What makes a better minibinder against FlhD

The target is the flagellar transcriptional regulator FlhD from Betaproteobacteria.

Target sequence: MGTNQILDEIREVNLSYLLLAQQMLREDRIAAMYRLGIDEDIADILVKLTNSQLLKMAGSNMLLCRFRFDDSLIAEILTSHKQDRALTQSHAAILMAGLPAEKIS

Starting binder, 67 residues: SPYKYRLEMVDDGVNLRVIVVLDPESREVVGESAAPKDNELGRELAMKMYRLMRRILVFNGLIPESQ

Modelled complex:
């Protein structure tokens, strides 16, 4: 129940993020690249995605936009739902996918 | 209180910020995301991020369902 609803909400966030990113790139490409933290290759890909491609990308199990979490909050999420540890770990993994790679590894 | 976190949406003049705050005294921000407030897609993103974060925090017992 909770995992399916969270995955649906991640899809909704990803779609909104991709649409916003496209709009920003079309209005001011250089500013958008700095604000989104992407290079020209990724910017070229994002701006050219069709609606069908956007929907497919949005359906990933990973947050495409960044949500910063302090380690203490991640730890609380990982330990807070003791009856369903697998679901808790799935939620934390989804949230940790938005962290910088050097912090995760 | 059994709940030490609060989920808030804050307008900082440029962005809508979705924040998770340690409550009550420290007000330390321990989770954060933001989207431009003067953009309809940005406002939609902020609302969806708030809902997503609320659902995760409620599911994990970190904030109340009645928030």
């Amino acid at each position: 129940m909770g995992t399916n609803q969270i995955l649906d909400e991640i899809r909704e966030v990803n779609l909104s993020y991709l649409l916003l990113a496209q709009q920003m790139l079309r209005e001011d490409r250089i500013a958008a690249m700095y604000r989104l933290g992407i290079d020209e290759d990724i910017a070229d890909i994002l701006v050219k995605l069709t609606n069908s491609q956007l929907l497919k990308m949005a359906g990933s199990n990973m947050l495409l936009c960044r949500f910063r979490f302090d380690d203490s909050l991640i730890a609380e999420i990982l330990t807070s739902h003791k009856q369903d540890r697998a679901l808790t770990q799935s939620h934390a993994a989804i949230l940790m996918a938005g962290l910088p790679a050097e912090k995760i590894s | 209180s059994p709940y030490k976190y609060r989920l808030e949406m804050v307008d900082d003049g440029v962005n809508l910020r979705v924040i998770v705050v340690l409550d009550p005294e420290s007000r330390e921000v321990v989770g954060e995301s933001a989207a431009p407030k003067d953009n309809e897609l940005g406002r939609e993103l902020a609302m969806k991020m708030y809902r997503l974060m609320r659902r995760i925090l409620v599911f994990n017992g970190l904030i109340p369902e009645s928030q």

All structures here were computed, and the effect of each mutation was inferred from those predictions rather than measured.

1. The first variant was L62E. Binder Leu62, in a loop, rested against target Glu76. Following L62E, the complex was predicted to be less stable than with the starting design, which remained the baseline. The new glutamate sat close to Glu76, so a packing contact had probably been exchanged for repulsion between negative charges.

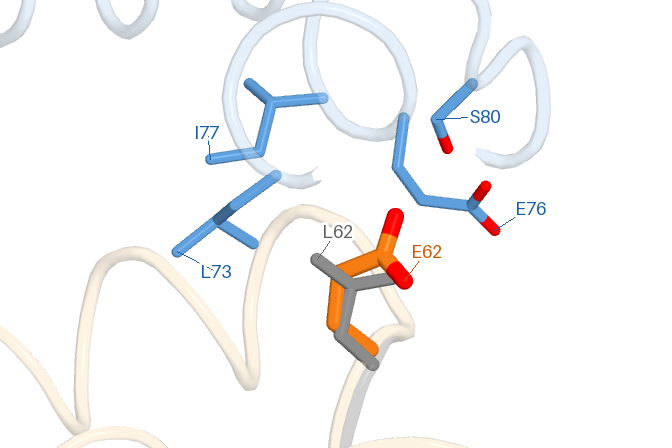
L62E near target Leu73, Glu76, Ile77 and Ser80, with the old side chain in gray, the new one in orange and target residues in blue. The close-ups each come from a single predicted structure, whose polar contacts are dashed; the text goes by what most predictions agree on, which may be fewer bonds.

2. V18Y changed a residue in the binder's second strand that only grazed target Phe67. This variant was predicted to be a weaker binder than the baseline. Tyr18 found no consistent partner, and the salt bridge from binder Arg51 to target Glu9 disappeared. The larger ring may have shifted the fit, though the contacts do not show how.

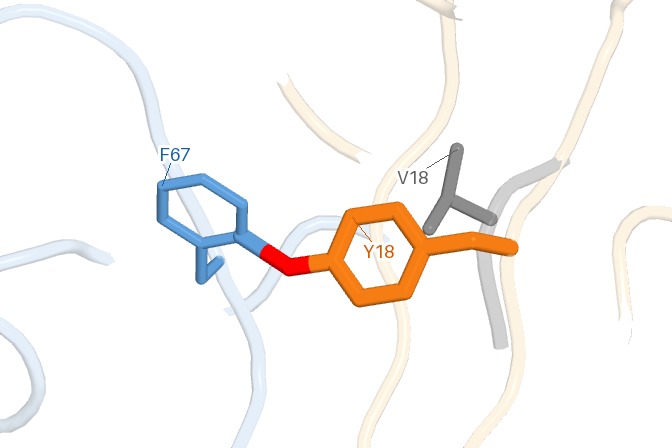
V18Y beside target Phe67.

3. M49E replaced a methionine in the binder's helix that lay against target Cys65 and Phe67. The variant looked like a far worse binder in the prediction, which could not place it reliably on the target. A carboxylate pressed against nonpolar side chains gives up its water with little in return, and that was the likely cost.

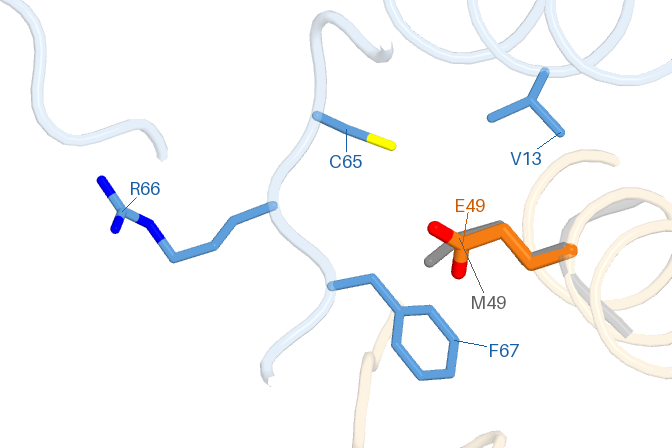
M49E overlaid on the earlier pose, with target Val13, Cys65, Arg66 and Phe67.

4. S33P fell in the binder's third strand, where Ser33 touched target Phe67. With this mutation, the modelled complex was less stable, and its arrangement was uncertain. Proline lacks an amide hydrogen and restricts the backbone, so it plausibly distorted the strand right beside binder Glu32, whose backbone paired with the target's.

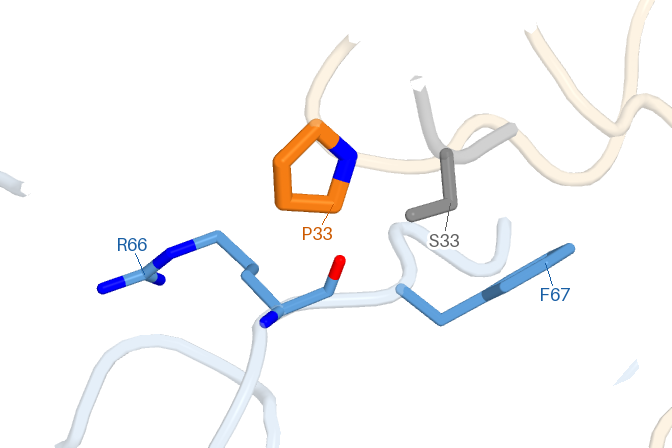
S33P overlaid on the earlier pose, with target Arg66 and Phe67.

5. L45G+F59Y altered two residues of the binder's helix. Leu45 contacted target Val13, Ser16 and Tyr17, while Phe59 met target Gly2, Leu87 and His91. The pair was predicted to bind far more weakly than the baseline, with no dependable binding geometry. Glycine removes the side chain and tends to destabilize helices, which makes L45G a reasonable suspect, but neither mutation was tested alone.

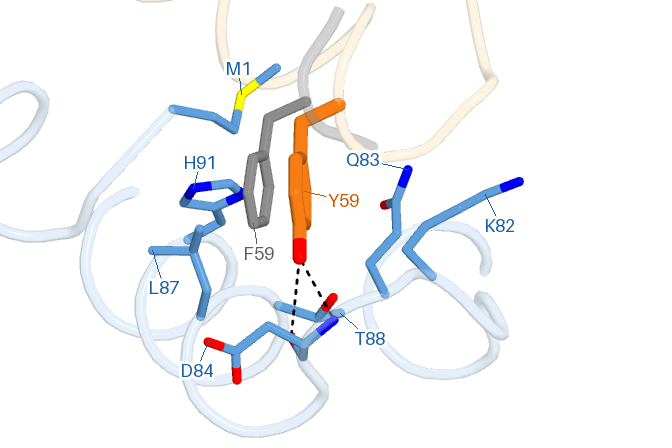
F59Y with target Met1, Lys82, Gln83, Asp84, Leu87, Thr88 and His91.

6. Next came E32V, in the third strand. Binder Glu32 formed both a backbone hydrogen bond and a salt bridge with target Arg68. As modelled, the variant looked like a much worse binder and had no convincing docked position. Valine generally suits strands but cannot pair with a positive charge, so the missing salt bridge was the likelier explanation.

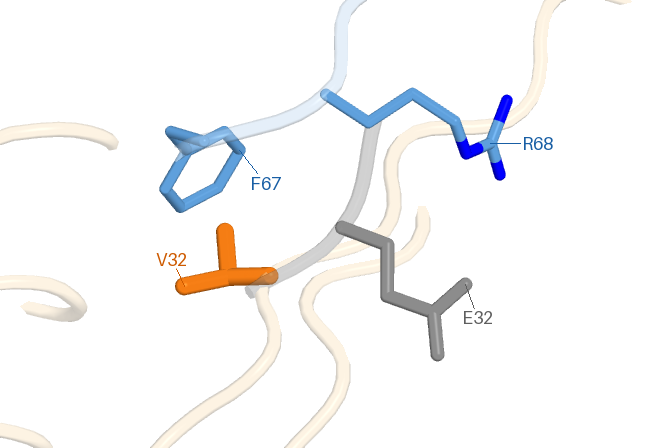
E32V overlaid on the earlier pose, with target Phe67 and Arg68.

7. R51A+L57A shortened two side chains on the binder's helix. Arg51 lay along target Glu9 and formed a salt bridge with it, while Leu57 just brushed target Leu73. The computed complex was less stable afterward. Ala51 scarcely reached Glu9, and Ala57 had no regular contact. Binder Leu52 picked up target Ile6 and binder Asn60 hydrogen-bonded to target Thr88, evidently without compensating. Either the lost charge pair or the missing leucine could have been responsible.

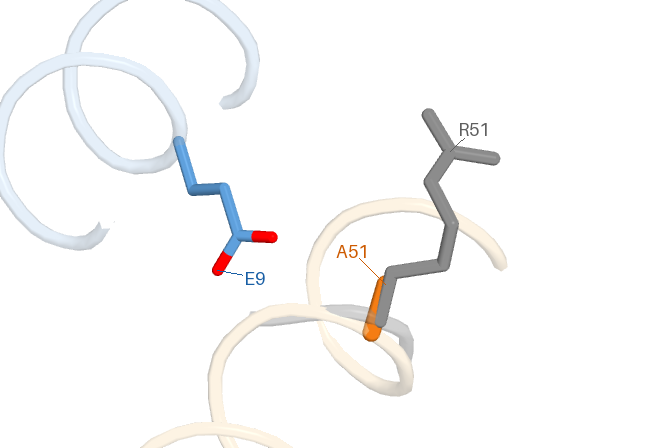
R51A beside target Glu9.

8. V20I added a carbon to a side chain in the binder's second strand, where Val20 touched target Leu73. The variant was predicted to be a stronger binder and became the new baseline. Ile20 kept Leu73 and also reached target Phe67 and Phe69, although binder Asn60 lost its hydrogen bond to target Ser80. Isoleucine probably filled spare room in this hydrophobic patch while keeping the branched shape that strands favor.

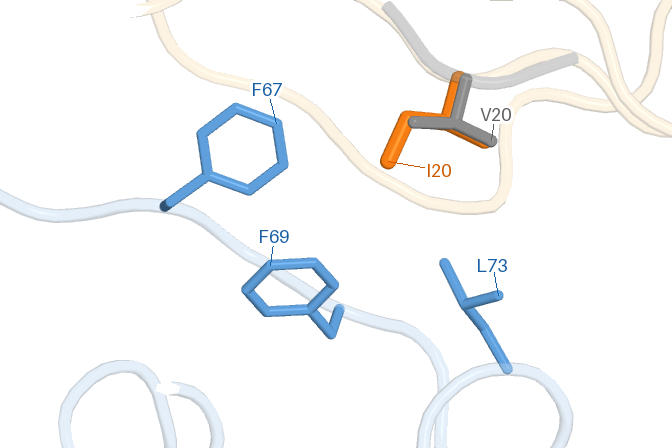
V20I with target Phe67, Phe69 and Leu73.

9. K4E reversed the charge of binder Lys4, a loop residue salt-bridged to target Glu76. In the prediction, it looked like a worse binder than the V20I baseline. Glu4 made no lasting contact, and the bridge between binder Arg51 and target Glu9 was lost too. As with L62E, an acidic residue seemed a poor match for the area around Glu76.

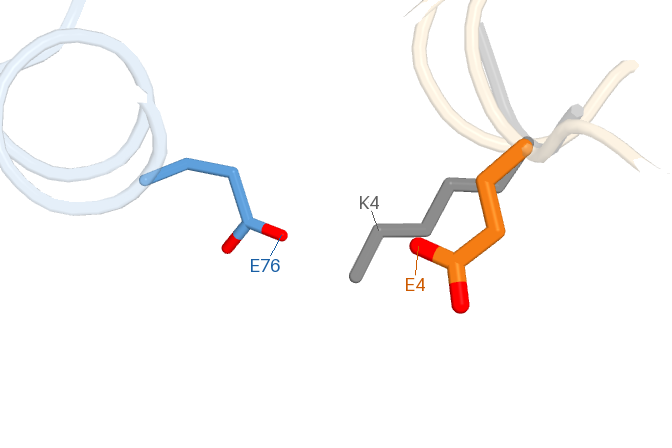
K4E beside target Glu76.

10. L45M+R51Y returned to the binder's helix. In the baseline, Leu45 leaned on target Ser16 and Tyr17, and Arg51 made salt bridges to target Glu9 and Glu12. After these mutations, the predicted complex was far less stable. Met45 kept the leucine's partners, but Tyr51 only skimmed Glu9. Binder Met53 and Ile56 also gained contact with target Leu95. The lost salt bridges were the most visible cost, though a contribution from Met45 could not be excluded.

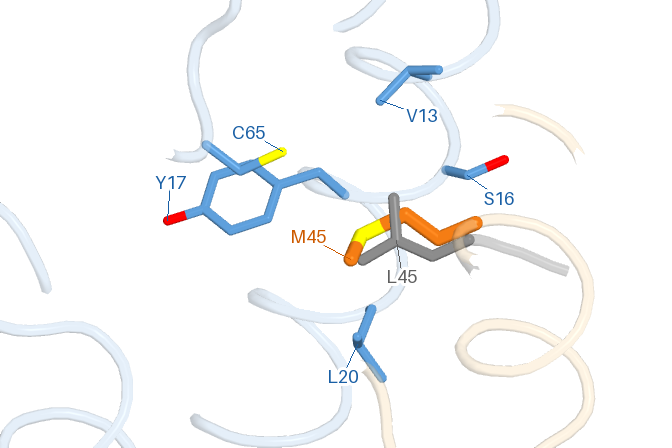
L45M with target Val13, Ser16, Tyr17, Leu20 and Cys65.

11. E32I replaced binder Glu32, which lay against target Arg68 and held it through both backbone and charge. This variant was expected to bind far more weakly than the baseline, and the model settled on no reliable pose. Isoleucine offers more nonpolar surface than valine yet fared similarly, suggesting that extra packing could not substitute for the carboxylate.

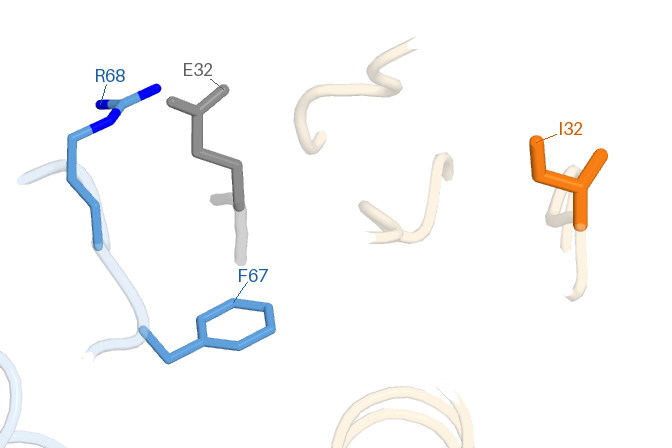
E32I overlaid on the earlier pose, with target Phe67 and Arg68.

12. Y5N changed the binder's first strand, where Tyr5 covered target Leu73 and Glu76 and hydrogen-bonded to the latter. The modelled variant looked like a worse binder. Asn5 made only glancing contact with either residue, while binder Val30 gained target Leu73 and binder Ile56 gained target Leu95. Asparagine was probably too short to replace the ring's surface or the hydroxyl's reach.

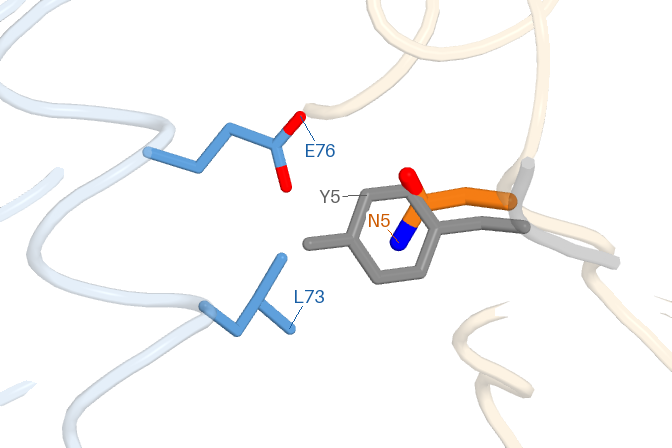
Y5N with target Leu73 and Glu76.

13. M47R+F59E put two charges on the binder's helix. Met47 had no steady partner on the target, and Phe59 sat against target Leu87 and His91. The resulting complex was predicted to be more stable, so both mutations joined V20I in the baseline. Arg47 likewise stayed clear of the target, while Glu59 touched target Ile6 instead of the phenylalanine's partners. These contacts do not explain the gain, and neither mutation can be credited alone.

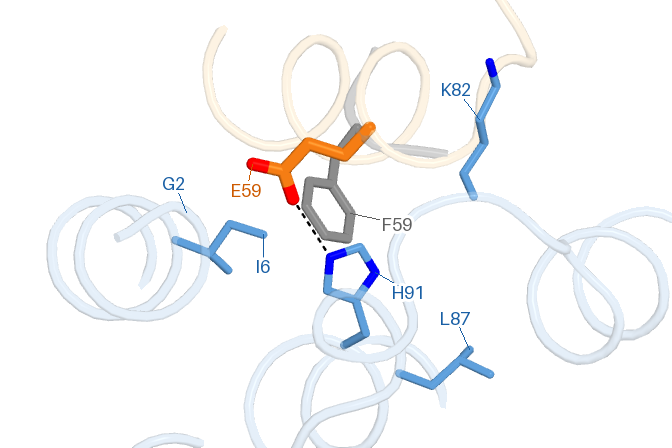
F59E with target Gly2, Ile6, Lys82, Leu87 and His91.

14. L52N changed a helix residue of the binder that nestled among target Glu9, Ile10, Val13 and Ile94. It was predicted to be a far weaker binder than the baseline and could not be positioned with confidence. Asparagine is not much smaller than leucine, but its amide needs hydrogen-bond partners that this largely nonpolar site probably could not supply.

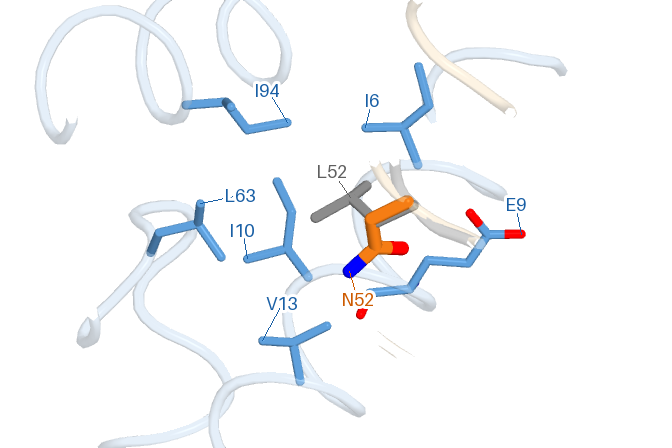
L52N overlaid on the earlier pose, with target Ile6, Glu9, Ile10, Val13, Leu63 and Ile94.

15. E32W+L41T combined a strand mutation with a helix mutation. Binder Glu32 was paired with target Arg68, and binder Leu41 contacted target Leu19, Leu20 and Gln23. Computationally, the variant looked like a much worse binder, without a trustworthy pose. That fitted the earlier losses of the Glu32 charge, but the smaller, more polar threonine may also have cost hydrophobic contact.

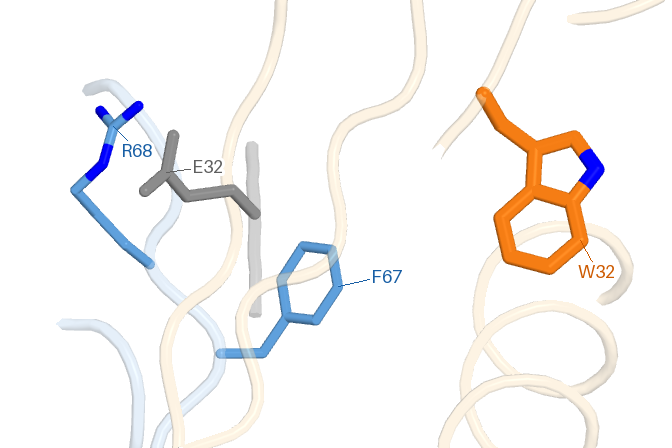
E32W overlaid on the earlier pose, with target Phe67 and Arg68.

16. S33F placed an aromatic ring in the third strand, where binder Ser33 touched target Phe67. Following S33F, the computed complex was more stable, and the mutation was carried into the baseline. Phe33 spread across target Cys65, Arg66 and Phe67, although binder Met49 lost contact with target Val13. Unlike proline, phenylalanine is comfortable in a strand, and it probably helped by covering surface that serine could not reach.

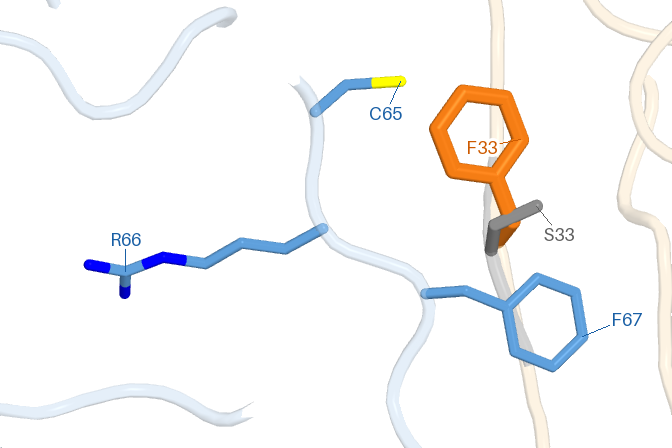
S33F with target Cys65, Arg66 and Phe67.

17. N15D introduced a charge in the second strand, where binder Asn15 made only marginal contact with target Arg35. The variant was predicted to bind about as well as the baseline and was not kept. Asp15 did form a salt bridge with Arg35. If that pair was exposed to water, its attraction may have done little more than offset the cost of desolvating the charges.

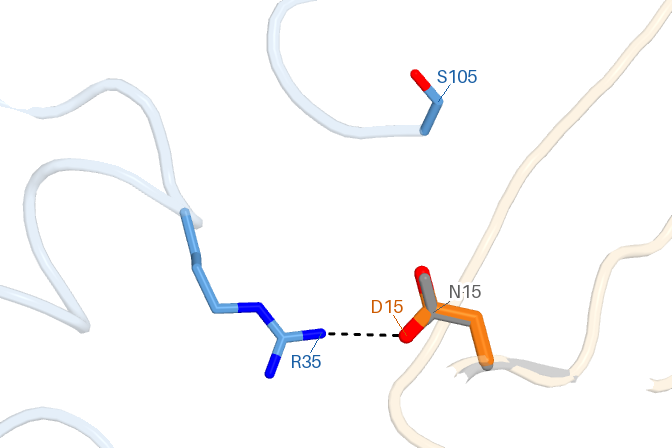
N15D with target Arg35 and Ser105.

18. M53W enlarged a residue of the binder's helix that rested on target Phe67 and Phe69. In the model, this looked like a worse binder than the baseline. Trp53 kept both partners and added target Ile77 and Ile94, while binder Met49 regained target Val13 and binder Asn60 met target Ser80. The added contacts do not account for the decline, but the rigid ring may have crowded a site that suited flexible methionine.

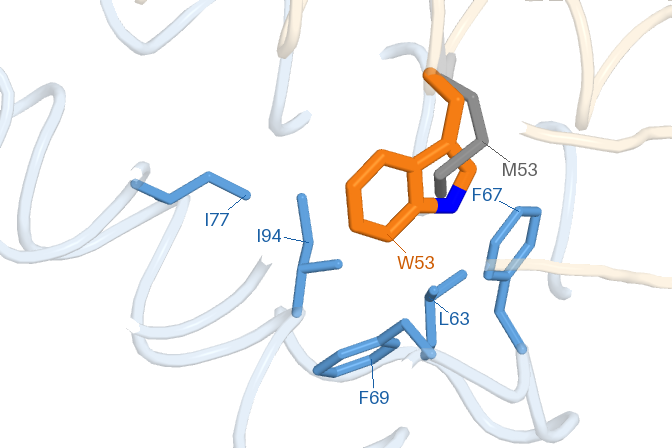
M53W with target Leu63, Phe67, Phe69, Ile77 and Ile94.

19. V58I+N60E changed the far end of the binder's helix. Val58 had no persistent target contact, and Asn60 hydrogen-bonded to target His91. The complex was predicted to be about equally stable, so the baseline stood. Ile58 remained out of contact, while Glu60 kept the His91 bond and also touched target Ile77 and Leu87. Binder Ile20 regained contact with target Phe69. Together, the mutations seemed to be tolerated without offering a net benefit.

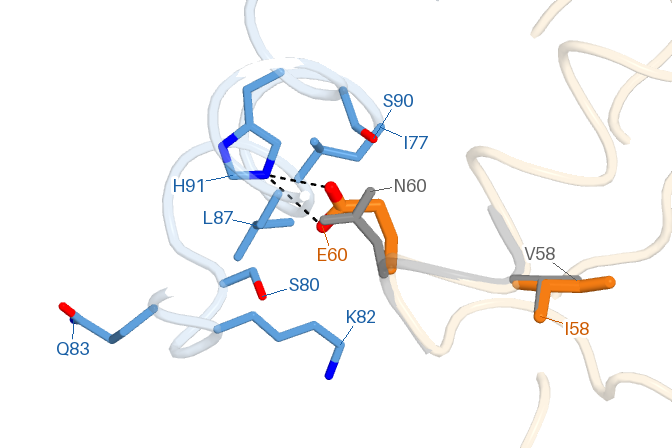
V58I+N60E with target Ile77, Ser80, Lys82, Gln83, Leu87, Ser90 and His91.

The best design overall was V20I+S33F+M47R+F59E. It had a confidently modelled interface and was predicted to bind far better than the starting design.

Final sequence: SPYKYRLEMVDDGVNLRVIIVLDPESREVVGEFAAPKDNELGRELARKMYRLMRRILVENGLIPESQ

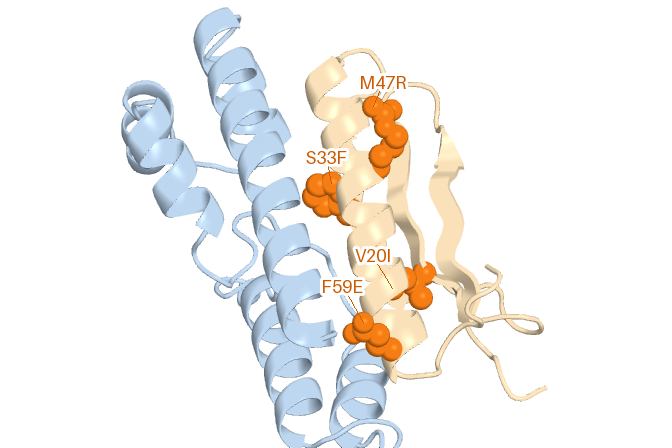
The final complex, with the target in pale blue, the binder in pale orange and side chains that differ from the start as orange spheres.

The predictions favor a binder that covers the target's hydrophobic surface around Phe67, Phe69 and Leu73 with well-fitted nonpolar side chains. On the binder, that means isoleucine at 20, phenylalanine at 33 and methionine at 49 and 53. Leu52 should stay against target Ile10 and Val13. Binder Leu41 and Leu45 extend the packing toward target Leu20 and Tyr17, though they were only mutated in combinations.

Among polar contacts, the predictions most clearly favor binder Glu32 opposite target Arg68, on a strand that pairs with the target's backbone. Binder Lys4 and Tyr5 suit target Glu76. Binder Lys48 and Arg55, never mutated, complement target Glu12 and Glu9. Arg51 is also worth keeping, although it was never tested alone and had no steady target contact in the final model. Arg47 and Glu59 are supported only as a pair.

The changes to avoid, going by these predictions, are hydrophobic replacements for binder Glu32, acidic residues near target Glu76, glutamate at binder position 49, asparagine at 5 or 52, and proline at 33. Extra bulk was favored at 20 and 33, but tyrosine at 18 and tryptophan at 53 were both predicted to weaken binding.